The target was a winged helix DNA-binding domain-containing protein from Actinomycetes. Its site combined hydrophobic helix surfaces with a neighbouring loop and several charged side chains.

Target sequence: MKKAVKNYQTPHAERESENVAAAFDELIHSPNRLRICAALAAVAEIEFAELERSVGITTQLMSKQLKLLADAGYINMEKRPETIGRPRTWVSFTPAGRRAYSGHINALRAITGEM

Starting minibinder, 86 residues: MSEEKLKELKKYVWAIIAYWVMSVMHPGKGGKKYYKILKKVVKEALKKFKISYDELYGYAKLWGGLDEETEKEIKKALKKIKKESQ

The two are predicted to dock like this:
Amino acid sequence: MKKAVKNYQTPHAERESENVAAAFDELIHSPNRLRICAALAAVAEIEFAELERSVGITTQLMSKQLKLLADAGYINMEKRPETIGRPRTWVSFTPAGRRAYSGHINALRAITGEM
Amino acid sequence: MSEEKLKELKKYVWAIIAYWVMSVMHPGKGGKKYYKILKKVVKEALKKFKISYDELYGYAKLWGGLDEETEKEIKKALKKIKKESQ
């Protein structure tokens, strides 16, 4: 199976994520887009159907959310040929998308941690 | 409630929705950490803005951009948090 490689980040990658400047991101803040980002943060890449299952929304709605994220430059979507069946789409964060998600999480921490 | 307080409450509502999402999307220790933060933020919002759980849910519906399924899930989550606080 070619979906996820690992369920955790290396210690170095975690430190880089913690050092991202806090920046509230309105595109990511949508509940469904936030669910997508949370799922993508846990993996290097994930196949579309598995991502859809993880987030729990319809195919049509998922495609719409992914297009918004892709148009912002936050995700890559790649169709890969299969030996059997139709090509499957694989989804992953771009570096900019992963950084934007981390910045958004850090902005939320500022709301709760500094009160 | 003043416009300034409503703007601030809106930020709390946004944070509550986001922490709930992260609590359900991250397995194991990650999800439990976010759930703990969620409970803290909910408690702070109720106290700071002097609102009930039902009112907080109402603001989540008003400002959260939620679909019907997510509204039901958040309502269940807030009821669970309320029971745990009693």

All structures and effects of sequence changes were computed, not measured. Binder helix 1 initially lay across target F24, H29, L34, R35, L108, I111 and T112. Each candidate changed the binder in its best version so far, called the template.

The first candidate combined K11H and T70D. In helix 1, K11 had rested against target I111, while T70 in helix 4 grazed target P31. Predicted affinity increased, and both changes entered the template. H11 kept the I111 contact, and D70 replaced binder E73 as the salt-bridge partner of target R35. A better-placed carboxylate may explain the gain, though neither change was tested alone.

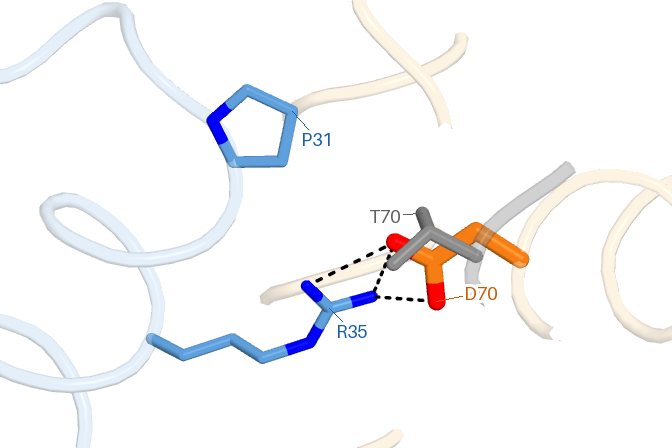
T70D beside target P31 and R35, with the old side chain gray, the new one orange and target residues blue. Each close-up shows one of several predicted models, with close polar atoms joined by dashes; some don't hold up in repeat predictions, and the text doesn't count them.

Next came W14Q and D70W, replacing a helix 1 ring that lay against target F24 and H29, and the aspartate paired with R35. This was likely a much poorer binder than the template. It could not be placed reliably on the target; losing either the aromatic packing or the charge pair could have been responsible.

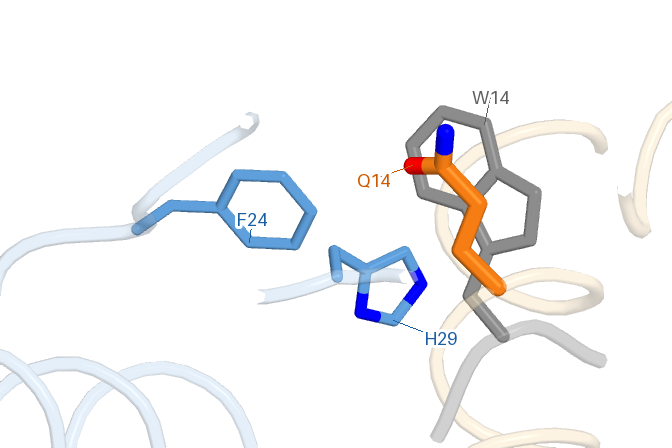
W14Q with target F24 and H29.

V21T and I37E changed a helix 1 valine touching target L34 and R35, and a helix 2 isoleucine touching target E114. Much weaker binding was expected, and no dependable binding geometry emerged. Threonine may have been too polar beside L34, and glutamate may have repelled E114.

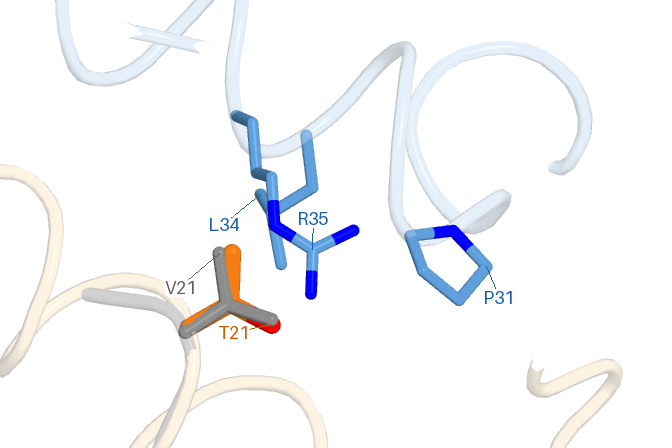
V21T, overlaid on the template's pose, with target P31, L34 and R35.

A15M enlarged a helix 1 residue that just brushed target L108, I111 and T112. Against the template, the prediction came out far worse. M15 settled against I111, and contacts appeared elsewhere, including binder I17 with target P31. These contacts did not explain the loss, although the position may have had little room to spare.

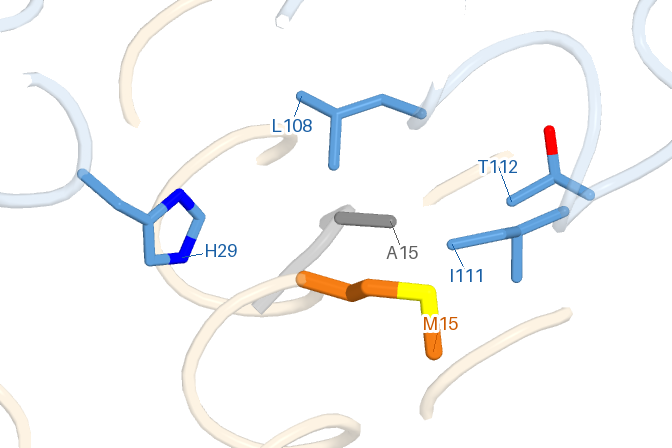
A15M among target H29, L108, I111 and T112.

W20F trimmed a helix 1 ring that by then only skimmed target R35. The variant was predicted to bind far more strongly and became the template. F20 also hardly reached R35, but the binder shifted: its K10 formed a salt bridge with target E26, H11 met F24, and W14 met E26. The smaller ring probably helped indirectly, by letting the helix settle against the target's loop.

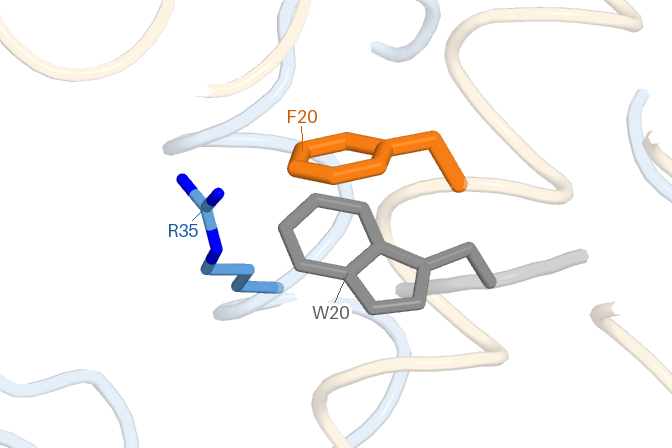
W20F next to target R35.

H11F and Y19V replaced the histidine on target F24 and a helix 1 tyrosine that touched and hydrogen-bonded to target T112. For this variant, modelled binding deteriorated sharply. F11 reached target F24, L108 and I111, and V19 touched T112 and M115. The added hydrophobic contacts apparently could not offset the losses, which included the hydrogen bonds to target T112 and H29 and the salt bridge to E26.

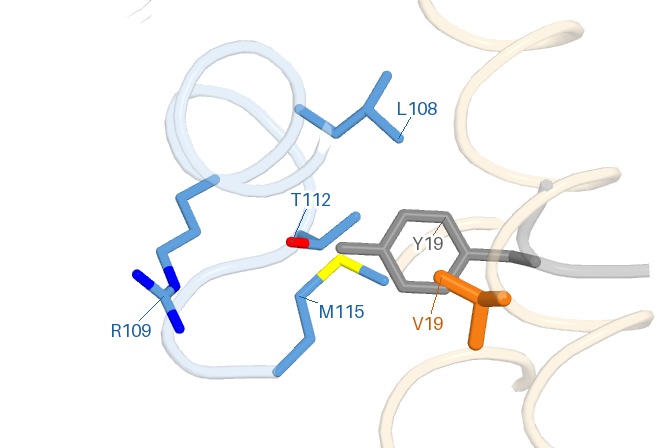
Y19V with target L108, R109, T112 and M115.

I17Y and A18I enlarged helix 1 neighbours that sat on target P31 and L108, respectively. Computed affinity fell steeply. With no trustworthy placement to inspect, crowding against the target was only a plausible explanation.

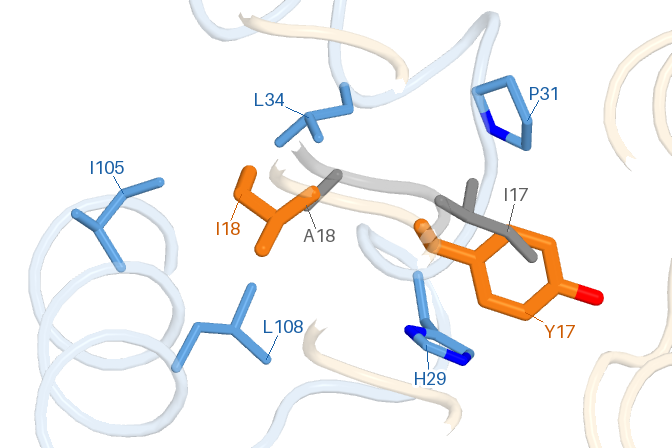
I17Y and A18I with target H29, P31, L34, I105 and L108.

W14S removed the indole that now contacted target F24, E26 and H29 and hydrogen-bonded to H29. The result was likely a far poorer binder, and its position on the target was uncertain. This single change showed the importance of W14, presumably because serine could not cover the same broad surface.

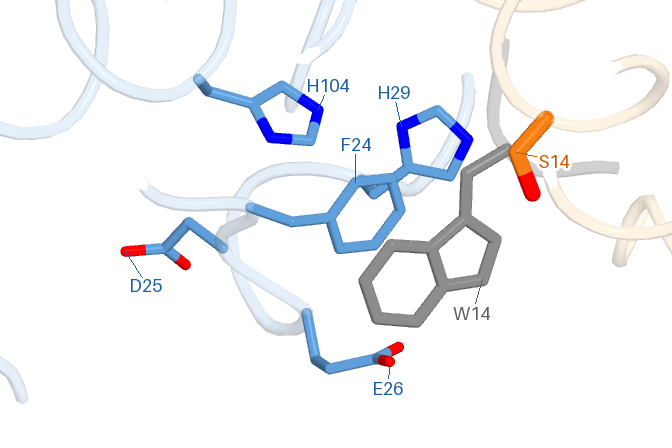
W14S with target F24, D25, E26, H29 and H104.

Y12M and Y19R replaced two helix 1 tyrosines, the former against target I111 and the latter bonded to T112. Binding was expected to be much weaker than the template's. No convincing complex resulted. Arginine may have been unwelcome near target R109, but the loss of either ring could also have mattered.

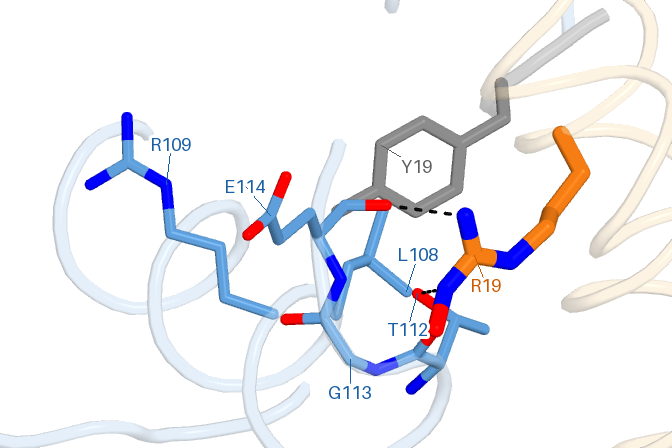
Y19R with target L108, R109, T112, G113 and E114.

Another candidate paired W14S with K32E, changing the tryptophan on target F24, E26 and H29 along with a helix 2 lysine that had no lasting target contact. It was predicted to be far worse than the template. S14 still touched H29 and made a backbone hydrogen bond to it, while E32 found no stable partner. The binder shifted, and its K10, H11 and I17 lost their contacts, suggesting that W14 had helped position the helix.

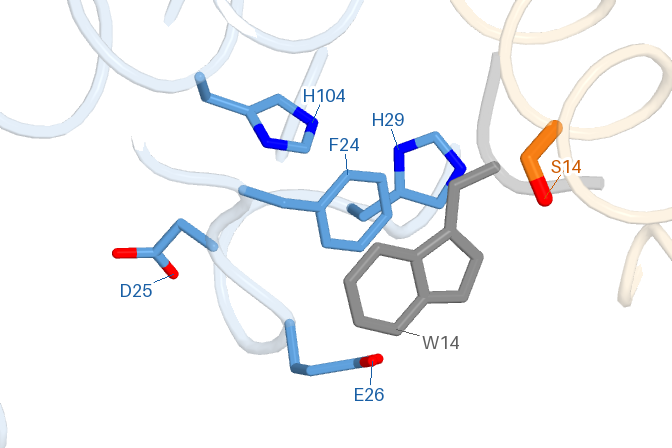
W14S beside target F24, D25, E26, H29 and H104.

Y19R and K40S replaced the tyrosine bonded to target T112 and another helix 2 lysine without a steady target partner. The variant was predicted to bind much less strongly and had no reliable placement. Suspicion fell on Y19R, now common to two similar results, although it was never tested alone.

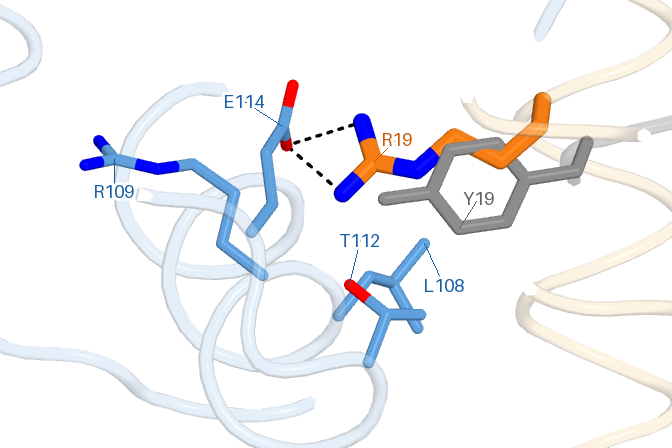
Y19R beside target L108, R109, T112 and E114.

M25Q and G64L changed a helix 1 methionine lying on target R35 and A38, and a loop glycine grazing target H29, S30 and P31. Modelled binding deteriorated greatly, leaving the arrangement unresolved. Glutamine may have weakened a hydrophobic contact, or leucine may have strained or crowded the loop.

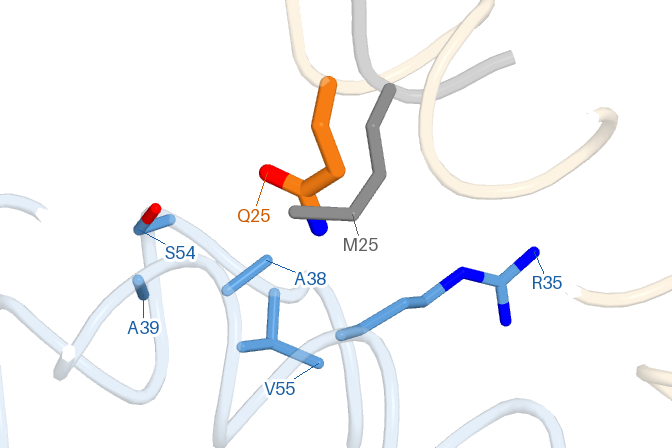
M25Q with target R35, A38, A39, S54 and V55.

Y12F and E44W both involved target I111, which Y12 leaned on and E44, in helix 2, scarcely reached. Predicted affinity was roughly maintained, and the template stayed unchanged. F12 kept the I111 contact, suggesting that the hydroxyl was dispensable. Binder W44, K40 and V41 all met target M115, with no evident net benefit.

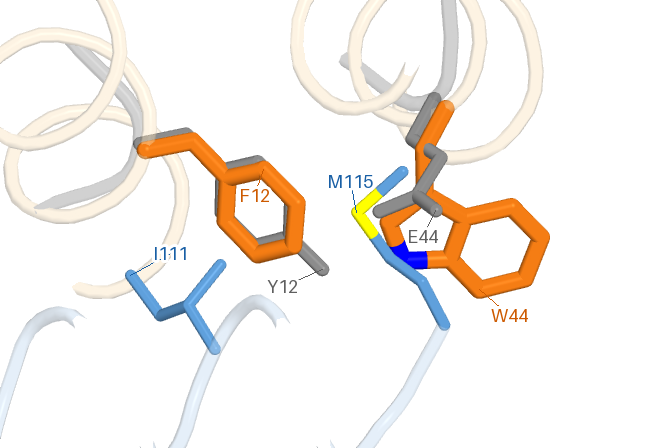
Y12F and E44W with target I111 and M115.

V21P and D70T replaced the valine nestled against target P31, L34 and R35, and the aspartate that touched P31 and paired with R35. This was likely a much poorer binder, and no credible binding mode was found. Proline could have distorted helix 1, while threonine gave up the charge.

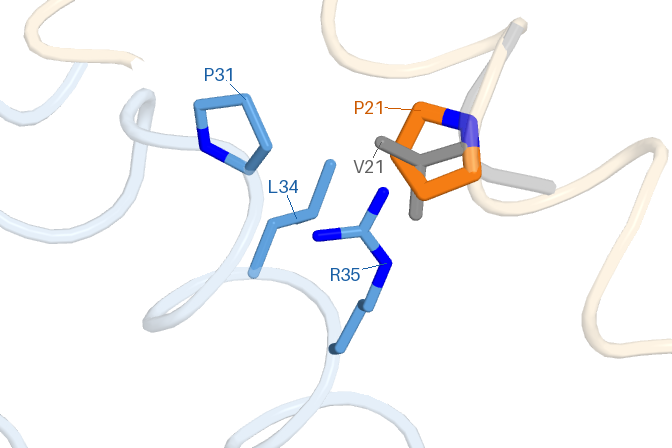
V21P, overlaid on the template's pose, with target P31, L34 and R35.

D70R alone reversed the charge on the residue contacting target P31 and R35. Far weaker binding was expected. The new contacts could not be established, but exchanging a salt bridge for repulsion between two arginines was a reasonable explanation.

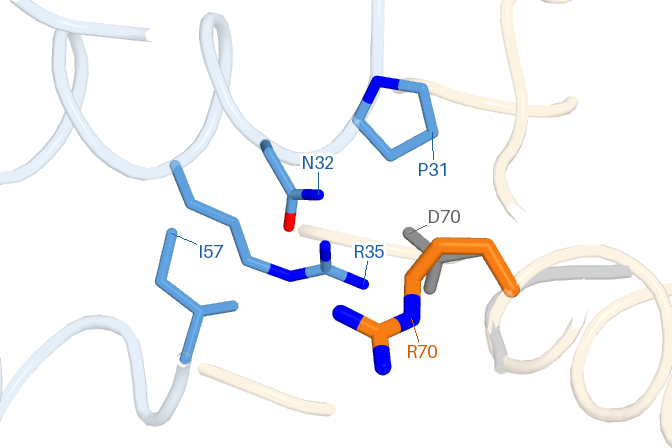
D70R, overlaid on the template's pose, with target P31, N32, R35 and I57.

W14Y and I37K changed the ring on target F24, E26 and H29, and the isoleucine on target E114. Compared with the template, the computed result was far worse. Y14 retained F24 and H29 but lacked the hydrogen bond and the E26 contact. K37 formed a salt bridge with E114 but also approached the positively charged target R109. The binder shifted and its K10 lost the bridge to E26, so either change could have done the damage.

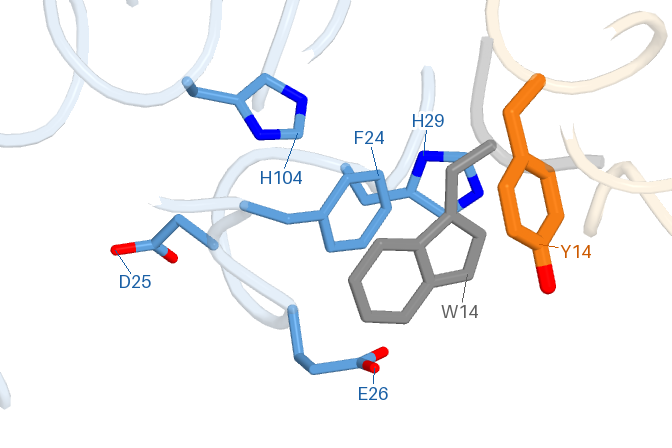
W14Y with target F24, D25, E26, H29 and H104.

G64Q and D70S replaced the loop glycine skirting target H29, S30 and P31, and the aspartate paired with R35. The variant was predicted to bind far less strongly, with no well-defined position on the target. Loss of the charge fitted the other substitutions of D70, though a side chain at position 64 may have contributed.

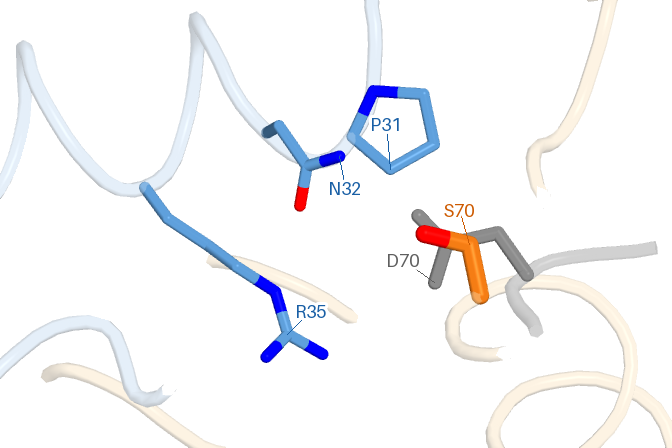
D70S with target P31, N32 and R35.

The best design overall carried K11H, W20F and T70D. It had a confidently modelled interface and was predicted to bind far better than the starting design.

Final sequence: MSEEKLKELKHYVWAIIAYFVMSVMHPGKGGKKYYKILKKVVKEALKKFKISYDELYGYAKLWGGLDEEDEKEIKKALKKIKKESQ

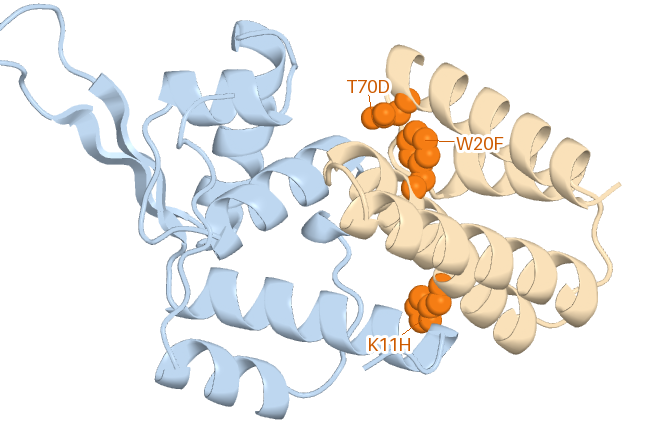
The final complex, with the target pale blue, the binder pale orange and the side chains changed by K11H, W20F and T70D as orange spheres.

The predictions favored a binder with tryptophan at position 14, covering target F24, E26 and H29, and aspartate at 70, paired with target R35. Single changes also supported alanine over methionine at 15 and phenylalanine over tryptophan at 20, the latter bringing binder K10 and H11 onto target E26 and F24. Less certainly, because the changes came in pairs, they favored tyrosine at 19 for target T112, small residues at 18 and 64, and hydrophobic I17, V21, M25 and I37.

They disfavored shrinking W14, removing or reversing the charge at 70 and, more tentatively, placing positive residues near target R109 or proline within helix 1. Extra bulk at 15, 17 and 18 also fared poorly: this target appeared to reward side chains sized to let helix 1 sit closely, and added contacts alone did not ensure better predicted binding.